# Changing a nanobody against a bacterial Dabb family protein

The target is a Dabb family protein from bacteria.

Target sequence: MPIRHLVLLKFKPEVSAQQQAELEHAFCALQDAIADVISLEWGRNNSPEGLVKGFTHCFNLTFADDTGRARYLPHPVHQAFVAQLKPALDDVLVFDYTV

Starting nanobody, numbered sequentially along the chain: QVQLQESGGGLVQAGGSLRLSCAASGSTSRIAYTGWYRQAPGKEREFVAAIFRNGVILYADSVKGRFTISRDNAKNTVYLQMNSLKPEDTAVYYCAVRVKTDTYEEYWGQGTQVTVSS

Modelled complex:
């Protein structure tokens, strides 16, 4: 059963647009290193309802099943990216569901 | 369809430097990812550094600030400059590439030994 892995990002105020772009490119690059990432899409939050709570980015990854997610999370390339990402964030929200 | 040859390993004293090379040949135009990994005796292979086709670079925490990965596209070669070497860096270093086709194909080199003496 495929799994959607949604990651919403709230960046610290001091993180520049250039720093954000570098992290966006790095997140997208993970699919080239980690076979378990079946697809990755992302976008900036454009919701008009006033309910965004400061989250500006959403990354939506697809795994073929829970085993694929279990290999992805500890994957050393993913961990190297997380180490780069976490210092830039005020908050992160992760929402996973089975398709 | 891709062959990888590592070189540049050897014996060096702690605090020293080495530069590793990973030369790729064959069908290299679709290489999406080149990574360096290392394996010490009795340990699992661990990630060191990677460079992606789009220019993204990632390092393992244990080497960040000491190692620098770079690429020369004209030579189809990826380099790992290793400075401030420690005995803990002793390992066989492998390069690996992932090639984008309909799926991803992965190719590994045979490895080059790095030995750091105290």
């Amino acid at each position: 059963m495929p799994i959607r892995h949604l990651v919403l990002l709230k960046f610290k105020p001091e993180v520049s647009a250039q720093q954000q772009a570098e992290l966006e490119h790095a997140f997208c690059a993970l699919q080239d290193a980690i076979a378990d990432v079946i697809s990755l899409e992302w976008g900036r939050n454009n919701s008009p309802e006033g309910l965004v709570k400061g989250f500006t980015h959403c990354f939506n990854l697809t795994f073929a099943d829970d085993t694929g997610r279990a290999r992805y999370l500890p994957h050393p390339v993913h961990q190297a990216f997380v180490a780069q990402l976490k210092p830039a964030l005020d908050d992160v929200l992760v929402f996973d569901y089975t398709v | 369809q891709v062959q990888l040859q590592e070189s540049g390993g050897g014996l060096v004293q702690a605090g020293g430097s080495l530069r590793l090379s990973c030369a790729a040949s064959g069908s290299t135009s679709r290489i999406a990812y080149t990574g360096w990994y290392r394996q010490a005796p009795g340990k699992e292979r661990e990630f060191v550094a990677a460079i992606f086709r789009n220019g993204v670079i990632l390092y393992a925490d244990s080497v960040k600030g000491r190692f620098t990965i770079s690429r020369d596209n004209a030579k189809n070669t990826v380099y790992l400059q290793m400075n401030s070497l420690k005995p803990e860096d002793t390992a066989v270093y492998y390069c690996a590439v992932r090639v984008k086709t309909d799926t991803y194909e992965e190719y590994w080199g045979q490895g080059t030994q790095v030995t750091v003496s105290s």

All structures and binding effects here are predicted by computation, and none is measured.

## Asn54Asp + Val56Thr

What do two more polar side chains do in the nanobody's CDR2 loop?

Result: Predicted affinity is lower than for the starting design, which remains the reference. Val56 lies against target His25, Ala26 and Ala29, while Thr56 loses His25. Asn54 grazes His25 and Ala29, and Asp54 only His25. A hydroxyl may suit this alanine-rich patch poorly, but the new charge could also be responsible.

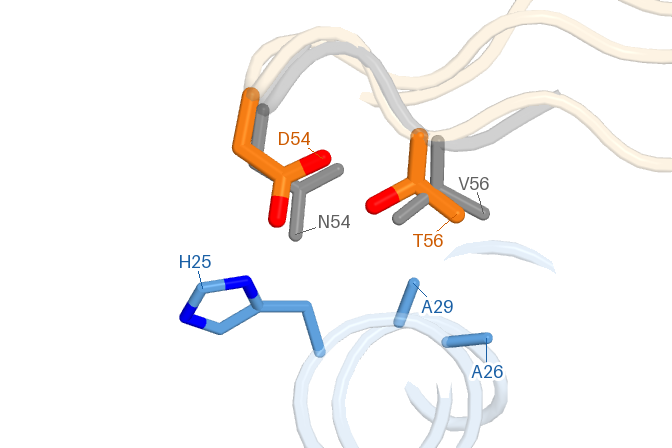
Asn54Asp + Val56Thr near target His25, Ala26 and Ala29, with old side chains in gray, new ones in orange and target residues in blue. Throughout, dashed lines are the polar contacts of just the one model drawn; some don't hold up in repeat predictions, and the text doesn't count them.

## Leu58Tyr + Tyr59Asn

How does the nanobody respond to Leu58Tyr + Tyr59Asn, further along CDR2?

Result: Predicted affinity decreases sharply. In the reference, Leu58 rests against target Ala80 and Phe81, and Tyr59 just brushes Ala80. The mutant cannot be placed reliably on the target, so its contacts offer no explanation.

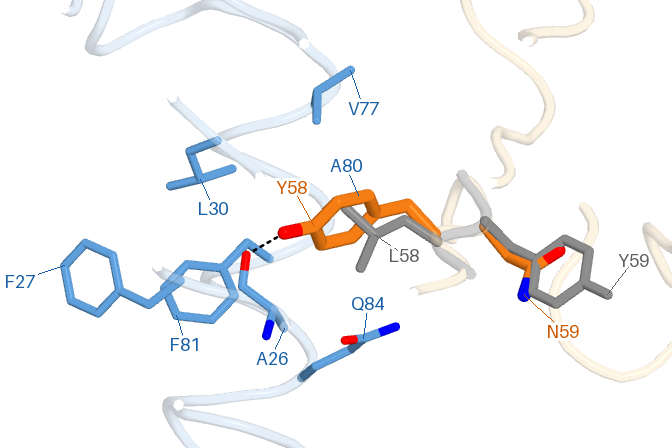
Leu58Tyr + Tyr59Asn with target Leu30, Val77, Ala80 and Phe81.

## Tyr33Arg

Can arginine stand in for the tyrosine at CDR1 position 33?

Result: The change is computed to be strongly unfavorable. Tyr33 covers target Ala33 and Val77, whereas the arginine mutant has no dependable binding geometry. These nonpolar partners probably offer little to compensate a buried positive charge.

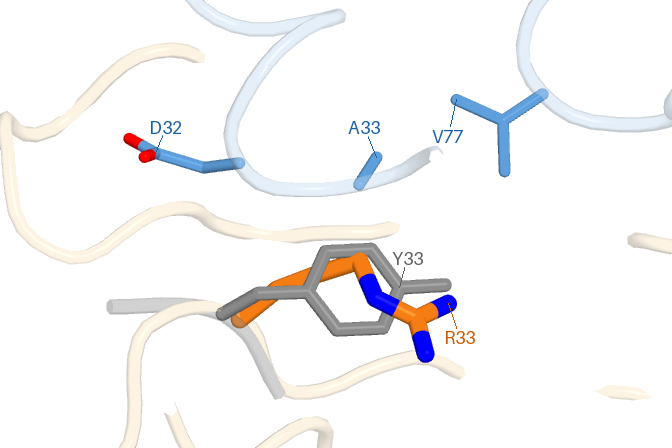
Tyr33Arg beside target Asp32, Ala33 and Val77.

## Tyr33Met + Arg98Asn

What happens with methionine at CDR1 position 33 and asparagine at CDR3 position 98?

Result: Predicted affinity increases, and this mutant becomes the reference. Met33 keeps the contact with target Ala33 but gives up Val77. Asn98 preserves Arg98's hydrogen bond to the backbone of target Asp32, without reaching Ala33 or Ala35. The nanobody's Tyr104 now bonds to the Ala33 backbone and touches Ala35. Slimmer side chains may let it settle closer, though this pair alone cannot show which change matters.

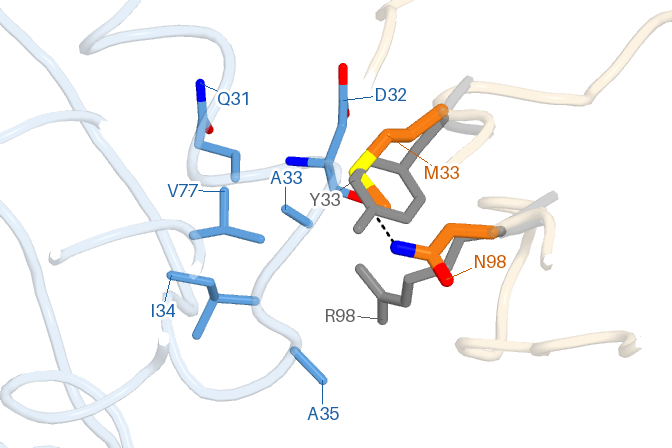
Tyr33Met + Arg98Asn with target Asp32, Ala33, Ala35 and Val77.

## Val56Gly + Leu58Phe

How does CDR2 fare with no side chain at 56 and a ring at 58?

Result: Predicted affinity is much lower. The reference uses Val56 against target His25, Ala26 and Ala29, and Leu58 against Ala80 and Phe81. No trustworthy arrangement emerges for the mutant. Glycine could remove useful packing and loosen the loop, while phenylalanine could crowd its neighbors.

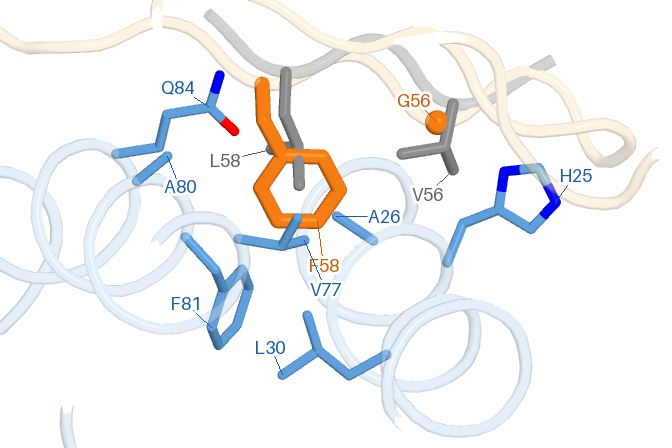
Val56Gly + Leu58Phe near target His25, Ala26, Ala80 and Phe81.

## Leu58Phe

What does Leu58Phe do on its own?

Result: It is computed to be unfavorable. Phe58 retains leucine's partners, target Ala80 and Phe81, and adds Ala26, Leu30, Val77 and Gln84. Touching more of the target does not ensure a better fit, and the rigid ring may be too bulky here. The loss is smaller than with Val56Gly included, suggesting that glycine carries its own cost.

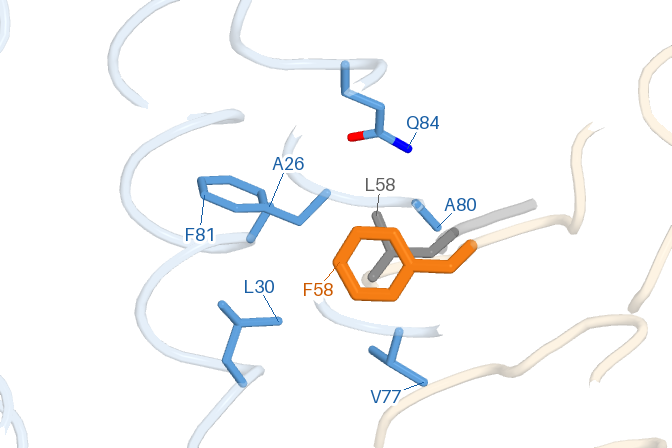
Leu58Phe among target Ala26, Leu30, Val77, Ala80, Phe81 and Gln84.

## Leu58Tyr + Lys100Ser

What follows from pairing tyrosine at 58 with serine at CDR3 position 100?

Result: Predicted affinity decreases greatly. Tyr58 reaches the same residues as Phe58 and adds a hydrogen bond to the backbone of target Ala26. Lys100 forms a salt bridge with target Asp32 and bonds to the Gln31 backbone, but Ser100 makes no lasting contact. Both the bulky ring and the lost charge pair could contribute.

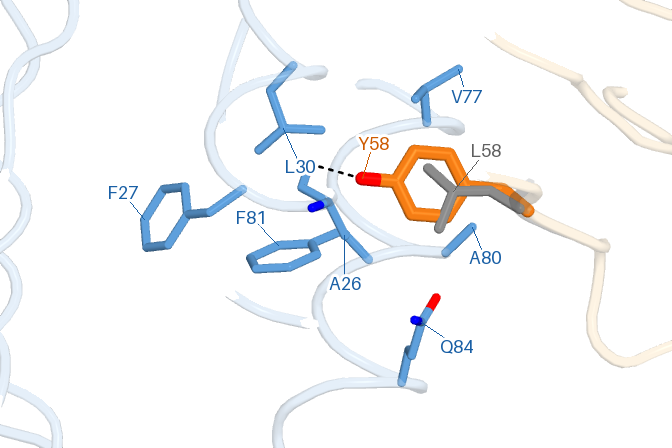
Leu58Tyr, one of the two changes, near target Ala26, Leu30, Ala80 and Phe81.

## Phe52Arg

How does arginine compare with phenylalanine at CDR2 position 52?

Result: Predicted affinity is far lower. In the starting complex, Phe52 lies across target Ala29, Asp32 and Ala33. The arginine mutant yields no convincing complex, despite the nearby acid. A likely reading is that the two alanines need a nonpolar surface against them.

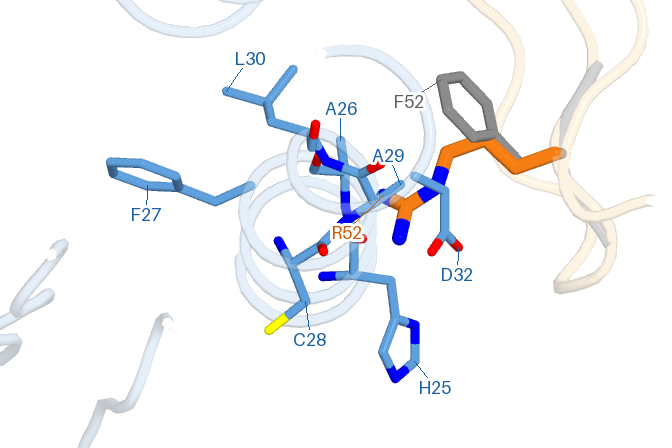
Phe52Arg laid onto the earlier design's pose, near target Ala29, Leu30 and Asp32.

## Ala32Val

What is the effect of a larger, branched side chain at CDR1 position 32?

Result: The change is computed to be favorable, and Val32 joins Met33 and Asn98 in the reference. Both alanine and valine touch target Asp32, so no new partner explains the gain. The extra methyl groups may fill the space more snugly or steady the loop.

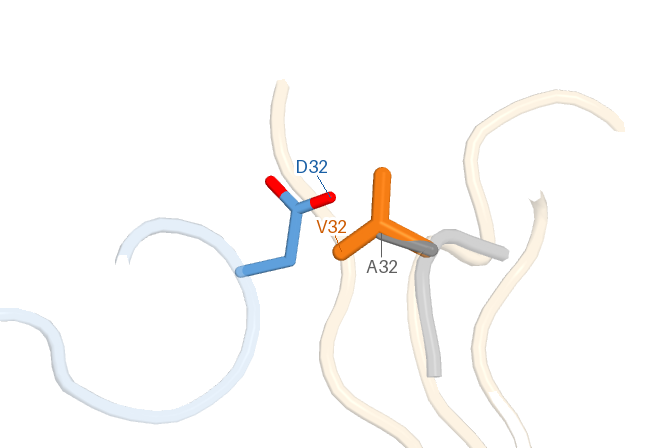
Ala32Val next to target Asp32.

## Asn98Arg

Does it matter if CDR3 position 98 returns to arginine?

Result: Predicted affinity is essentially unchanged, so Asn98 stays. Both residues bond to the backbone of target Asp32, and arginine also touches Ala33. The nanobody's Lys100 loses its bonds to target Gln31 and Asp32, while Tyr104 gains bonds to both. Contact with target Ala80 passes from nanobody Phe47 to Leu58.

These exchanges appear to balance. The tie also hints that Met33 supplied the earlier paired gain, although Val32 is now present too.

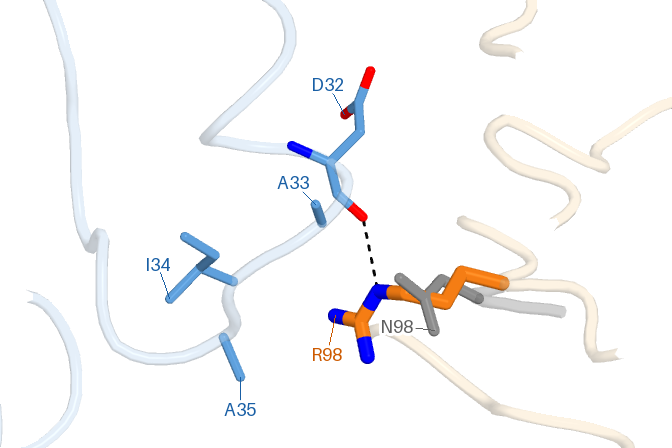
Asn98Arg alongside target Asp32, Ala33, Ile34 and Ala35.

## Val56Asn

How does an amide side chain fare at CDR2 position 56?

Result: Predicted affinity decreases steeply. Val56 meets target His25, Ala26 and Ala29, but Asn56 keeps only Ala26. The amide finds no hydrogen bond to the target, so it may be shedding water for little return. This agrees with the decline in the mutant containing Thr56.

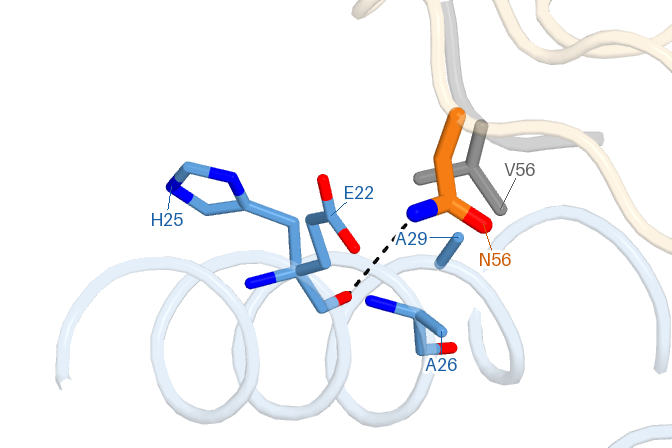
Val56Asn near target Glu22, His25, Ala26 and Ala29.

## Asn54Asp + Asn98Glu

What happens when acids replace asparagines in both CDR2 and CDR3?

Result: The pair is computed to be highly unfavorable, and the mutant's position on the target is uncertain. In the reference, Asn54 skims target His25 and Ala29, and Asn98 bonds to the Asp32 backbone. Glutamate would struggle to donate such a bond and may be repelled by Asp32. However, Asp54 also appears in an earlier unfavorable pair, so neither change can be singled out.

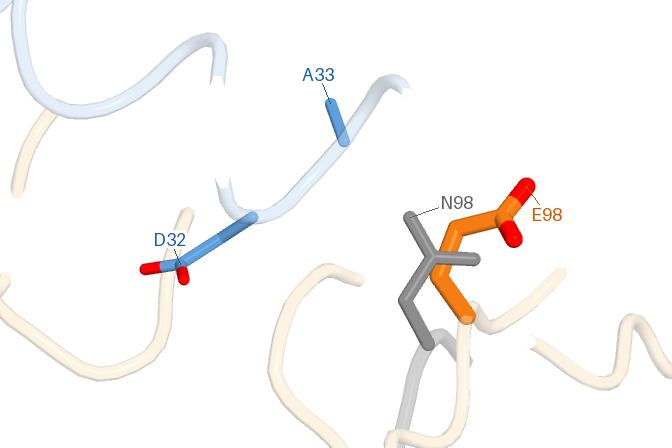
Asn98Glu, one of the two changes, beside target Asp32 and Ala33.

## Arg30Ser

Does swapping arginine for serine at CDR1 position 30 make a difference?

Result: Predicted affinity stays about level, and the reference keeps Arg30. Neither side chain engages the target consistently, which probably explains why losing both size and charge matters so little.

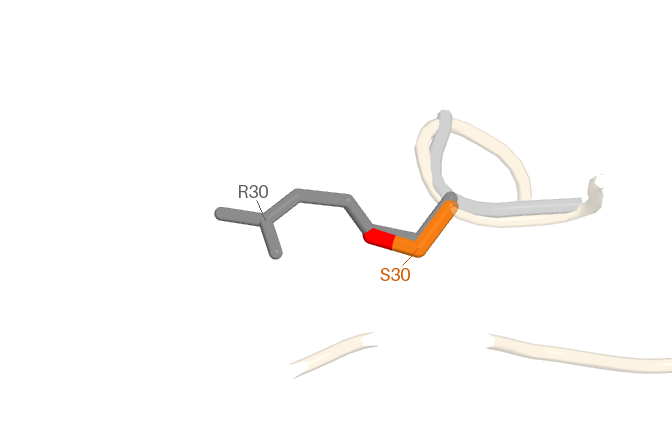
Arg30Ser, with no target residue close enough to be drawn.

## Leu58Ile

What does moving the side chain's branch point do at position 58?

Result: The change is computed to be roughly neutral, and Leu58 is retained. In the current reference, leucine leans on target Phe81, whereas isoleucine leans on Ala80. With the same size and similar chemistry, it seems to trade one nonpolar contact for another.

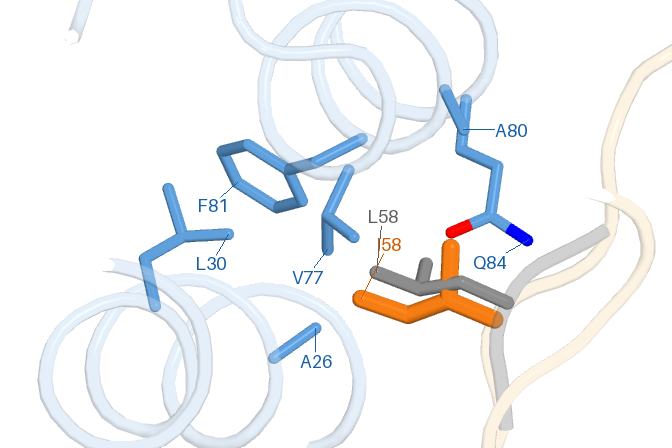
Leu58Ile with target Val77, Ala80, Phe81 and Gln84.

## Val32Thr

How does threonine compare with the similarly shaped valine at CDR1 position 32?

Result: Predicted affinity is lower. Thr32 still touches target Asp32 and adds a hydrogen bond to its backbone. The nanobody's Arg53 gains a salt bridge with Asp32, while Lys100 loses one. The new bonds may not repay the cost of burying a hydroxyl and displacing the lysine.

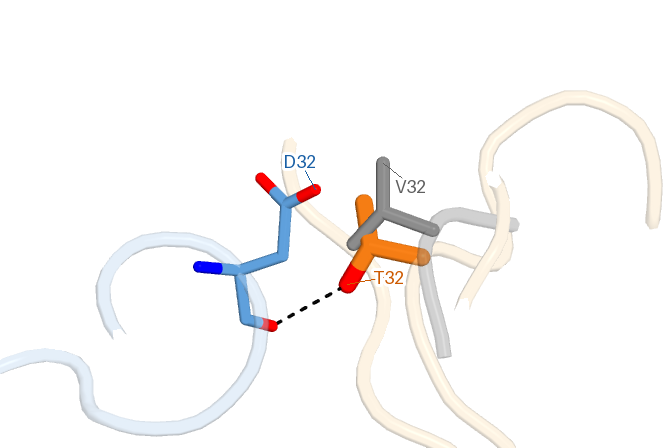
Val32Thr against target Asp32.

## Leu58Glu

What does a negative charge do at CDR2 position 58?

Result: Predicted affinity hardly moves, so the reference stands. Glu58 contacts target Ala80 as well as leucine's partner Phe81, while nanobody Phe47 loses Ala80. Glutamate's carbon stem may supply the packing while its charged tip stays in water. Position 58 thus seems more sensitive to bulky rings than to polarity.

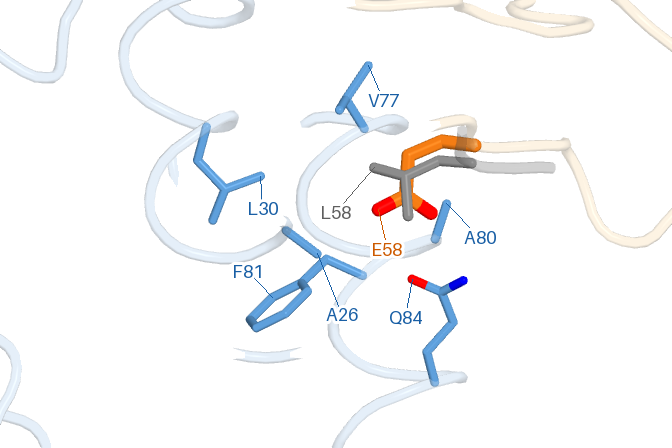
Leu58Glu near target Val77, Ala80, Phe81 and Gln84.

## Val56Ala

What happens when CDR2 position 56 is trimmed to a single methyl group?

Result: Predicted affinity is higher, and Ala56 is carried forward. It keeps valine's contacts with target His25 and Ala26 and lets go of Ala29. The nanobody's Asn54 gains a hydrogen bond to the His25 backbone. Alanine may let the loop draw closer while keeping the nonpolar contact that glycine lacks, without the polar groups of threonine or asparagine.

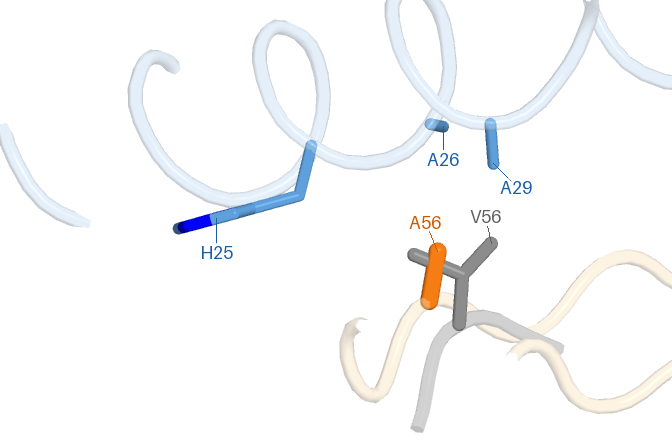
Val56Ala beside target His25, Ala26 and Ala29.

## The final design

The best design overall is Ala32Val + Tyr33Met + Val56Ala + Arg98Asn. Its predicted affinity is much higher than that of the starting nanobody, and its interface is modelled with confidence.

Final sequence: QVQLQESGGGLVQAGGSLRLSCAASGSTSRIVMTGWYRQAPGKEREFVAAIFRNGAILYADSVKGRFTISRDNAKNTVYLQMNSLKPEDTAVYYCAVNVKTDTYEEYWGQGTQVTVSS

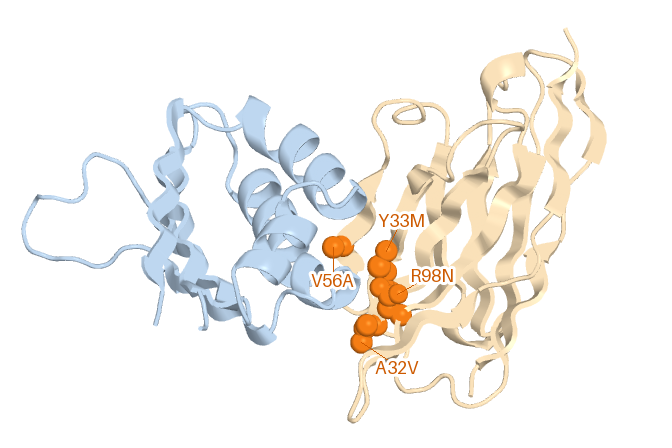
The final complex, with the target in pale blue, the nanobody in pale orange and the side chains that differ from the start as orange spheres.

## What this target wants from a binder

The predictions favor nonpolar side chains of the right size against two helical stretches of the target, His25 to Ala33 and Pro76 to Gln84. On the first, nanobody Phe52 covers Ala29 and Ala33, Met33 meets Ala33, and Val32 rests against Asp32. A small Ala56 fits by His25 and Ala26, with Asn54 bonding to the His25 backbone. On the second, framework Phe47, which is never varied, spans Pro76, Val77 and Ala80. Position 58 meets Ala80 and Phe81 and accepts leucine, isoleucine or glutamate.

Polar contacts gather around target Asp32. Nanobody Lys100 pairs with its charge and bonds to the Gln31 backbone, while Tyr104 bonds to the backbone from Asp32 to Ile34. Position 98 appears to need a hydrogen bond donor, with asparagine and arginine serving about equally.

The predictions argue against arginine at nanobody positions 33 and 52, threonine at 32, asparagine at 56 and phenylalanine at 58. Asp54, Gly56, Thr56, Tyr58, Asn59, Glu98 and Ser100 appear only in unfavorable pairs, so the case against each is less certain. Extra contacts or hydrogen bonds alone do not ensure higher predicted affinity, and a close fit with modest side chains seems to count for more.